Designing a minibinder against a bacterial DUF3224 domain-containing protein

The starting design is a 63-residue minibinder that lays its first helix against the target, a bacterial DUF3224 domain-containing protein, and pairs its first strand with one of the target's strands. Every structure here, and every gain, loss or tie in binding, is computed rather than measured.

Target sequence: MRFSTRRRRESFAGRGPPTTTCCSPITDGGRPARQFTAARAGGADIHSSDSSFGSPGGGRNMKNVASSRFTIKSWEEKPYSEGQDLPKLTRAAVTKTFTGDIAGEGHVEYLMMYRSDGSATFVGLERVVGHVAGKAGSFVLQRTGIFENGVAKESYSVIPGSGTGELRSLRGEGTSALGHGTEHPLTLNYELG

Starting design: PKSLAYSLRMVLVLFGLPFDEEELREYKPESFRFYIVEEDGKTRYFLTLTNKDGEKVEFELEQ

Modelled complex:
């Protein structure tokens, strides 16, 4: 048994935690709408043997790859819609530290829906402030994903127009799978124009 | 409720931390906050549960 019972802090009745709004930037996210119908995870179907060369060509030909890792610093989650026979919807505020080709701090707000088997589908917007390949600025990722079988699988893209500083022209996309561990890889296929 | 337990399970599974769902339910949490403190090469994990009246209890979790 590794669950600690030590109390560290008294409650402040009637007040939430001081908002971790200390993670100042709060909006993020991105989704490539057109070239990949990222349909697979959980949705698409159908059996018409969709050709397995399934990756649509096109705008996915980013010339550069940012290879990075992140750790989650905090995760705060609260339901925002629930009912006796309704699957709950929650909001999760998550902060991250990125290292590698993307370096800096991230803040994502997820909206989650959990199924009765404990799996979930979620969407989110994440702002990252820091550097991509040494270029300074910020950007917003649109994220969507599914948690199942102990793994969170996501796809994400830079929202066009969200970049600032040296990242104003940033475009990019990627996918990830978060399994067990404290550090998680994140790869972004990107262009800076 | 059950969806909070699922969220807690998801987060703790991603960090490889133990989870005792029934023990945590005794606090009747409405929301939770998980966070990590890294200091002097040591990583510590904390979980705060908040009930519907805004009362909080915090635990340190160990791998």
């Amino acid at each position: 048994m590794r669950f600690s019972t030590r109390r560290r802090r008294e409650s402040f009745a009637g007040r939430g935690p001081p908002t971790t709004t200390c993670c100042s930037p709060i909006t993020d996210g991105g989704r490539p709408a057109r070239q990949f119908t990222a349909a697979r995870a959980g949705g698409a179907d159908i059996h018409s043997s969709d050709s397995s060369f399934g990756s649509p060509g096109g705008g996915r030909n980013m010339k550069n790859v940012a290879s990075s890792r992140f750790t989650i610093k905090s995760w705060e989650e609260k339901p925002y819609s629930e009912g006796q026979d309704l699957p709950k919807l929650t909001r999760a505020a998550v902060t991250k530290t990125f290292t590698g080709d993307i370096a800096g701090e991230g803040h994502v707000e997820y909206l989650m829906m959990y199924r009765s088997d404990g799996s979930a589908t979620f969407v989110g917007l994440e702002r990252v402030v820091g550097h991509v390949a040494g270029k300074a600025g910020s950007f917003v990722l649109q994220r969507t994903g599914i948690f199942e079988n102990g793994v969170a699988k996501e796809s994400y893209s830079v929202i066009p127009g969200s970049g600032t500083g040296e990242l104003r022209s940033l475009r990019g996309e990627g996918t990830s799978a978060l399994g067990h561990g404290t550090e998680h890889p994140l790869t972004l296929n990107y262009e800076l124009g | 409720p059950k969806s909070l337990a699922y969220s807690l399970r998801m987060v703790l599974v991603l960090f490889g931390l133990p989870f005792d769902e029934e023990e945590l339910r005794e606090y009747k949490p409405e929301s939770f906050r998980f966070y990590i403190v890294e200091e002097d090469g040591k990583t510590r994990y904390f979980l705060t549960l908040t009930n519907k009246d805004g009362e909080k209890v915090e635990f340190e979790l160990e791998q």

On the binder's helix, Met10 rests against target Trp75, Met112 and Phe147, Val11 against target Trp75, and Phe15 against target Ile72 and Thr182. Along the strand, binder Phe32, Phe34 and Ile36 form backbone hydrogen bonds with target Glu77, Trp75 and Lys73, respectively.

Q: What is the predicted binding outcome of glutamate in place of the binder's Leu4?

A: An improvement. Leu4, on the first helix, has no lasting target contact, while glutamate just grazes target Lys88. An acid plausibly suits that positive neighbor, but the contact is faint and the binder also repositions, so the cause is uncertain. Glu4 is kept.

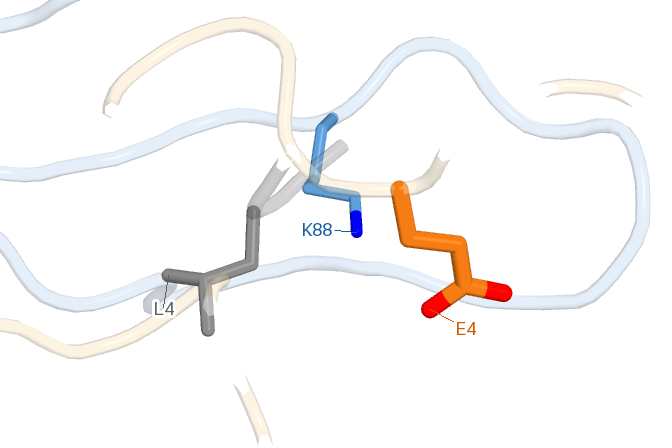
Glutamate (orange) in place of binder Leu4 (gray), with target Lys88 (blue) and the old binder laid onto the new pose. Each close-up shows one of several predicted models, with close polar atoms joined by dashes; the description keeps to bonds found in a majority of the models.

Q: Which direction does predicted binding move with aspartate in place of binder Ser7?

A: Upward. This helix serine lies against target Glu77 and Tyr114, and aspartate retains only Tyr114. As the pose adjusts, binder Met10 reaches target Phe122 and binder Val13 gains a backbone hydrogen bond with target Gly181, though binder Phe34 stops packing against target Trp75. The benefit may come from this reseating. Asp7 is kept.

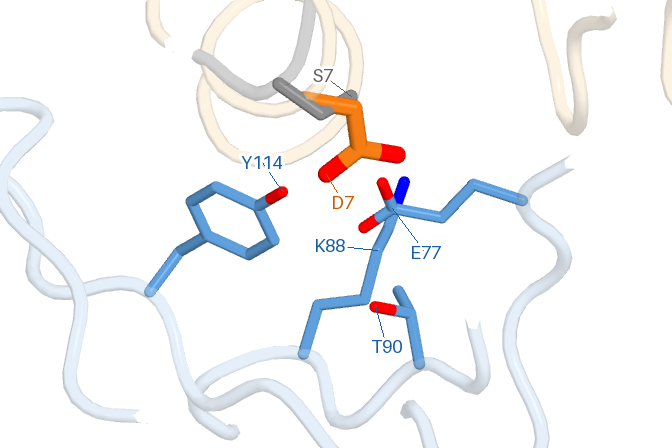
Aspartate in place of binder Ser7, with target Glu77, Lys88, Thr90 and Tyr114.

Q: Do phenylalanine in place of binder Met10 and tyrosine in place of Phe32 bring stronger predicted binding than the best design so far?

A: No, predicted binding weakens. On the helix, Phe10 keeps methionine's partners and adds target Ala152. On the strand, Tyr32 adds hydrogen bonds to target Trp75 and Glu77. However, binder Val13 and Leu17 lose their backbone hydrogen bonds to target Gly181 and His180, which may outweigh the additions. Neither change is kept.

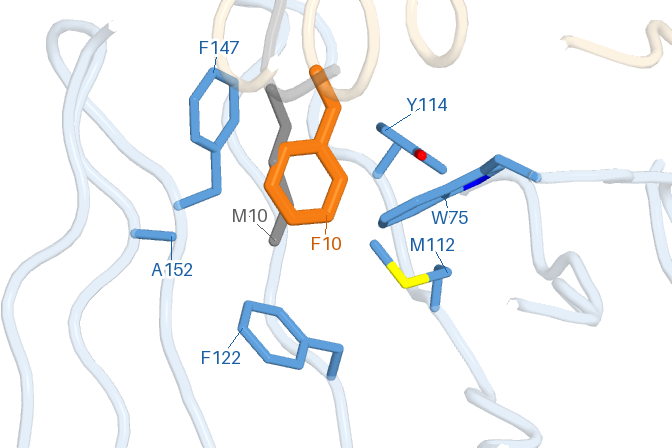
Phenylalanine in place of binder Met10, with target Trp75, Met112, Phe122, Phe147 and Ala152.

Q: Would the binder grip more strongly in the model with glutamine in place of its Pro1, lysine in place of Tyr6, and glutamate in place of both Arg25 and Lys52?

A: Yes, the modelled grip strengthens. On the first helix, Lys6 preserves tyrosine's hydrogen bond to the backbone of target Ser116 but gives up its packing against target Ser116 and Gly118. The other positions, in loops and the second helix, have no stable target contact before or after. The contacts do not explain the gain, and all four changes go forward together.

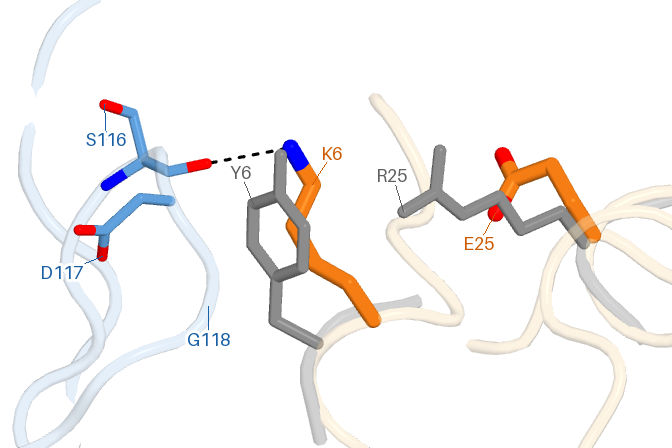
Lysine in place of binder Tyr6 and glutamate in place of Arg25, with target Ser116, Asp117 and Gly118.

Q: What is the computed binding outcome of arginine in place of binder Asp20 and methionine in place of Phe34?

A: An improvement. Loop position 20 has no steady partner either way, and Met34 holds the same backbone hydrogen bond with target Trp75, a strand pairing that needs no aromatic ring. Elsewhere, binder Phe15 gains contact with target Lys73 and Ser74. That closer fit may help, though neither change can be credited alone. Both are kept.

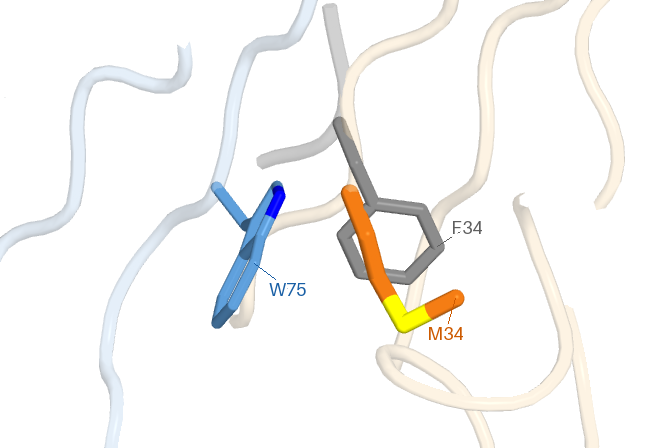
Methionine in place of binder Phe34, with target Trp75.

Q: Which way does predicted binding move with leucine in place of binder Ser3?

A: Nowhere; it stays about flat. This loop serine has no lasting contact by now, whereas leucine reaches target Pro79. Binder Glu30 loses its contact with that same proline, so one contact may simply replace another. Ser3 stays.

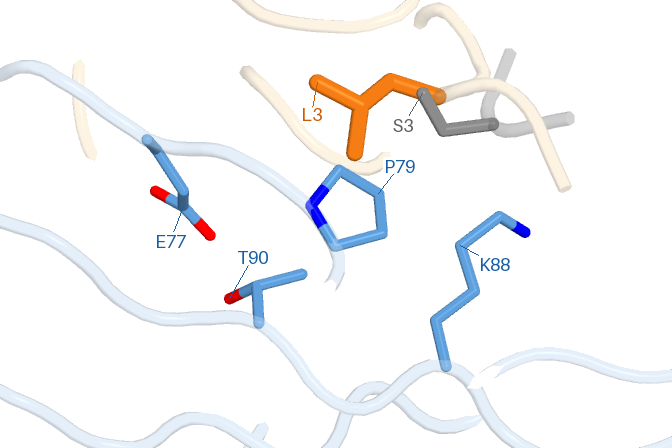
Leucine in place of binder Ser3, with target Glu77, Pro79, Lys88 and Thr90.

Q: Does proline in place of binder Glu26 bring stronger computed binding than the best design so far?

A: Yes, stronger binding is predicted. Neither residue at this second-helix position makes steady contact with the target. Proline restricts the backbone and could alter how the binder settles. Binder Val13 does gain target Gly179, but other contacts lapse, leaving no clear explanation. Pro26 is kept.

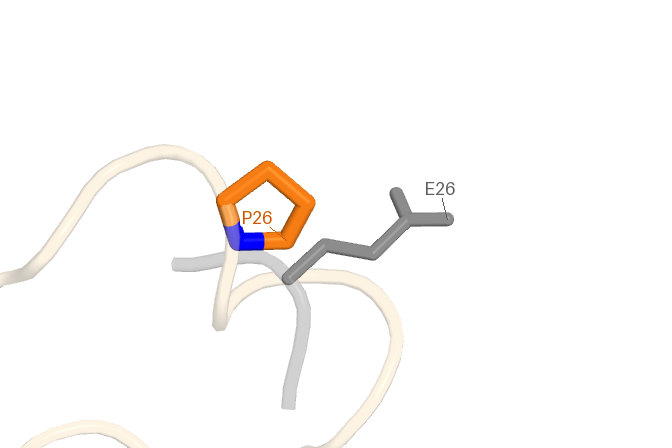
Proline in place of binder Glu26, with no target residue near enough to draw.

Q: Would methionine in place of binder Phe15 strengthen the predicted grip?

A: No, the predicted grip weakens greatly. From the first helix, phenylalanine spans target Ile72, Lys73, Ser74 and Trp75, while methionine reaches only Ile72. A broad, rigid ring apparently covers this strand in a way that a slim, flexible chain cannot. Phe15 stays.

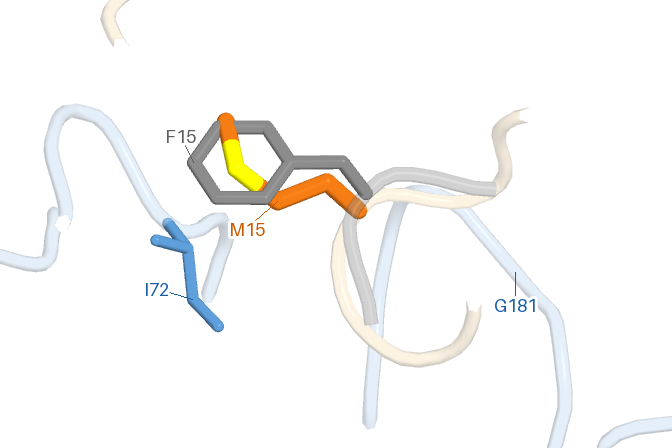
Methionine in place of binder Phe15, with target Ile72 and Gly181.

Q: What is the expected binding outcome of lysine in place of binder Arg33?

A: No meaningful shift. Both side chains lean from the first strand onto target Glu76. Both are long and positively charged, which probably makes them interchangeable beside this acid. Arg33 stays.

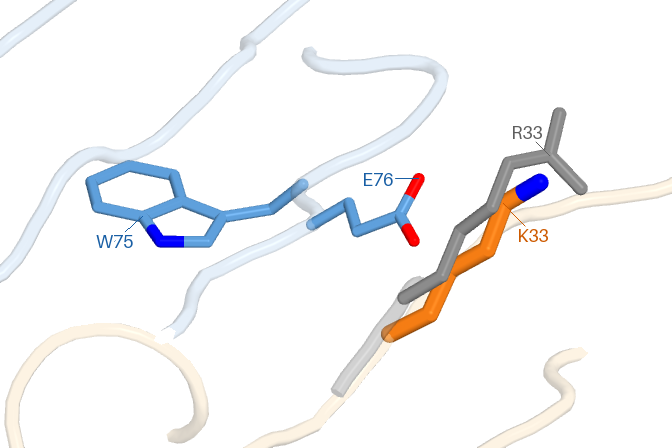
Lysine in place of binder Arg33, with target Trp75 and Glu76.

Q: Which direction does modelled binding move with glutamine in place of binder Asp7 and phenylalanine in place of Met10?

A: Downward. In the best design so far, Asp7 forms a salt bridge with target Lys88 and a backbone hydrogen bond to target Tyr114. Neutral glutamine loses both, though it still touches Tyr114. Phe10 adds target Met112 and Ala152 to methionine's partners. The lost charge pair is a plausible cause, but this variant alone cannot separate the changes. Neither is kept.

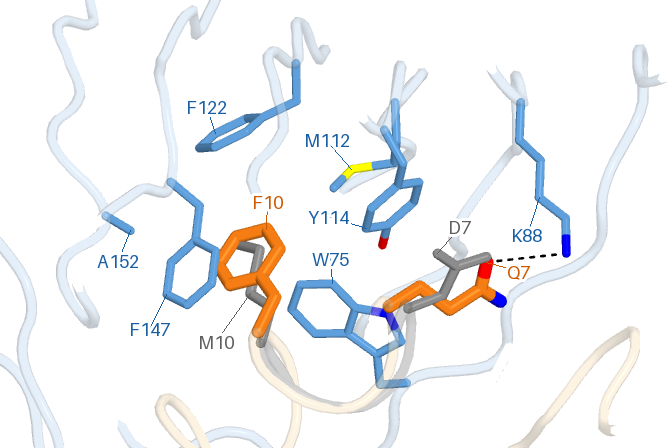
Glutamine in place of binder Asp7 and phenylalanine in place of Met10, with target Trp75, Lys88, Tyr114, Phe122 and Phe147.

Q: Do methionine in place of binder Phe15 and leucine in place of Met34 give stronger predicted binding than the best design so far?

A: No, predicted binding weakens sharply. Leu34 preserves the strand's backbone bond with target Trp75, but Met15 again touches only target Ile72, and binder Asp7 loses its salt bridge. Met15 already causes a large drop by itself, so little can be concluded about leucine except that it offers no rescue. Both are dropped.

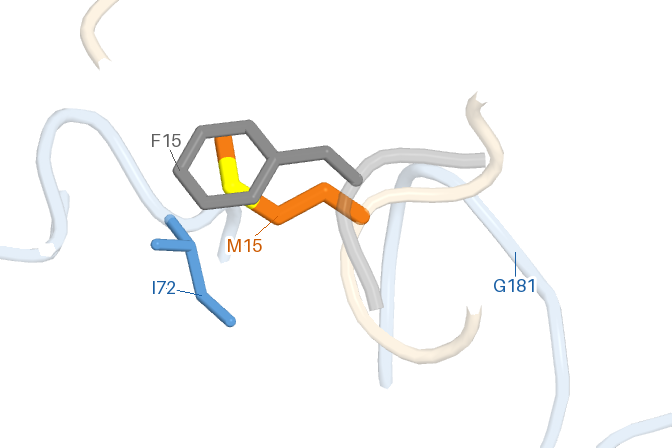
Methionine in place of binder Phe15, shown with target Ile72 and Gly181.

Q: Would phenylalanine in place of binder Met10, on its own, strengthen the modelled grip?

A: No, predicted binding stays roughly where it was. The ring keeps target Trp75, Phe122 and Phe147 and adds Met112 and Ala152. Meanwhile, binder Lys6 and Arg9 lose hydrogen bonds to the backbone of target Ser116 and Asp117, perhaps cancelling the extra packing. The tie suggests that the earlier losses with Phe10 involve its companion changes: Gln7 and, less certainly because the design then differed, Tyr32. Met10 stays.

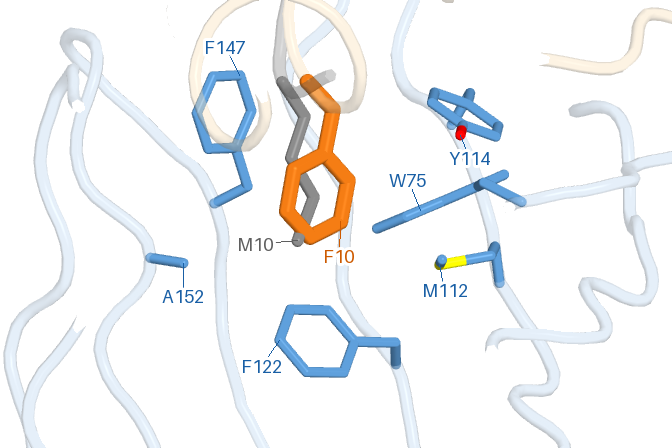
Phenylalanine in place of binder Met10, with target Trp75, Met112, Tyr114, Phe122, Phe147 and Ala152.

Q: What is the predicted binding outcome of isoleucine in place of both binder Val13 and Val57, aspartate in place of Leu17, and glutamine in place of Glu30?

A: A large reduction. On the helix, Ile13 adds target Gly150. On the strands, Gln30 trades a like-charge approach to target Glu82 for a hydrogen bond, and Ile57 loses a faint touch on target Ser4. In the loop, Asp17 loses leucine's backbone hydrogen bond to target His180. Placing a charge there is a reasonable suspect, but no variant isolates it. None of the four is kept.

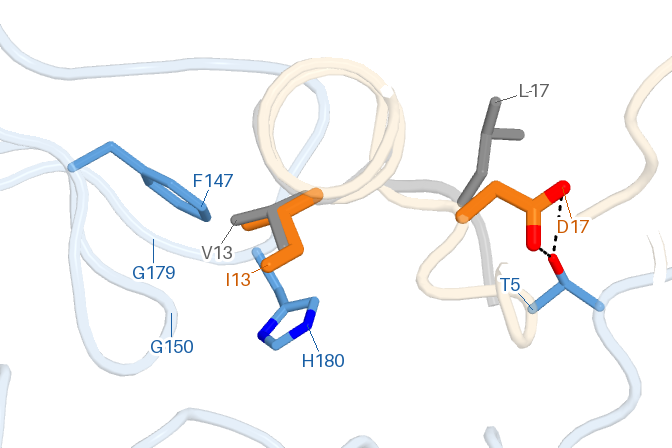
Isoleucine in place of binder Val13 and aspartate in place of Leu17, with target Phe147, Gly150, Gly179 and His180.

Q: Which direction does computed binding move with asparagine in place of binder Glu62?

A: Nowhere; it stays about level. Near the end of the binder's chain, glutamate only brushes target Glu10, and asparagine only brushes target Thr20. Such glancing contacts probably contribute little. Glu62 stays.

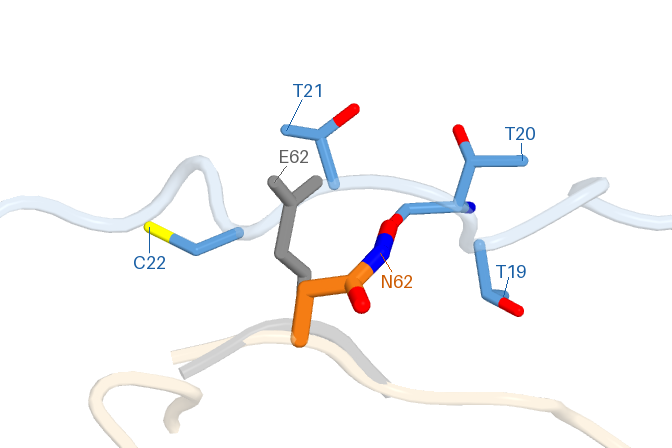
Asparagine in place of binder Glu62, with target Thr19, Thr20, Thr21 and Cys22.

Q: Does aspartate in place of binder Phe19 bring stronger predicted binding than the best design so far?

A: No, predicted binding is about the same. The loop phenylalanine rests against target Phe12, and aspartate finds no steady partner. Either that packing matters little, or a new backbone hydrogen bond from binder Gly16 to target His180 compensates. Phe19 stays.

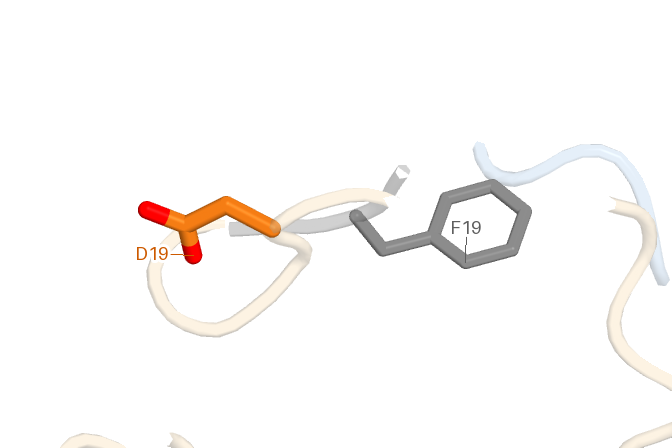
Aspartate in place of binder Phe19, with no target residue near enough to draw.

The best design overall is the variant that introduces Pro26, which also carries Gln1, Glu4, Lys6, Asp7, Arg20, Glu25, Met34 and Glu52. It is predicted to bind far better than the starting design, and its interface is modelled with confidence.

Final design: QKSEAKDLRMVLVLFGLPFREEELEPYKPESFRMYIVEEDGKTRYFLTLTNEDGEKVEFELEQ

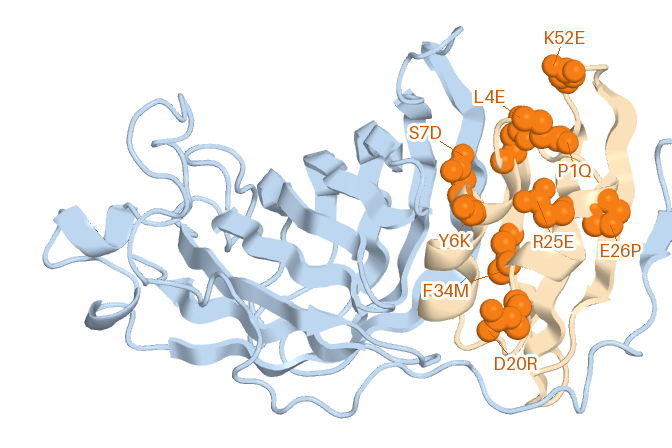
The whole final complex, with the target in pale blue, the binder in pale orange and the side chains that differ from the start as orange spheres.

Against this target, the predictions favor a hydrophobic helix face beside a paired strand. Binder positions 10, 11, 13, 14 and 15 cover the surface around target Ile72, Trp75 and Phe147. Position 15 fares much better with phenylalanine than with methionine, whereas position 10 accepts either. At the polar edge, aspartate is favored at binder position 7, where it can pair with target Lys88. Binder positions 32, 34 and 36 hold the target's strand through backbone bonds, and position 33 takes arginine or lysine beside target Glu76.

The predictions argue against removing the binder's ring at position 15 and, more tentatively, against neutralizing position 7 or putting an acid at position 17. They also favor preserving the binder's backbone bonds to target His180 and Gly181 over adding bulk merely to gain contacts.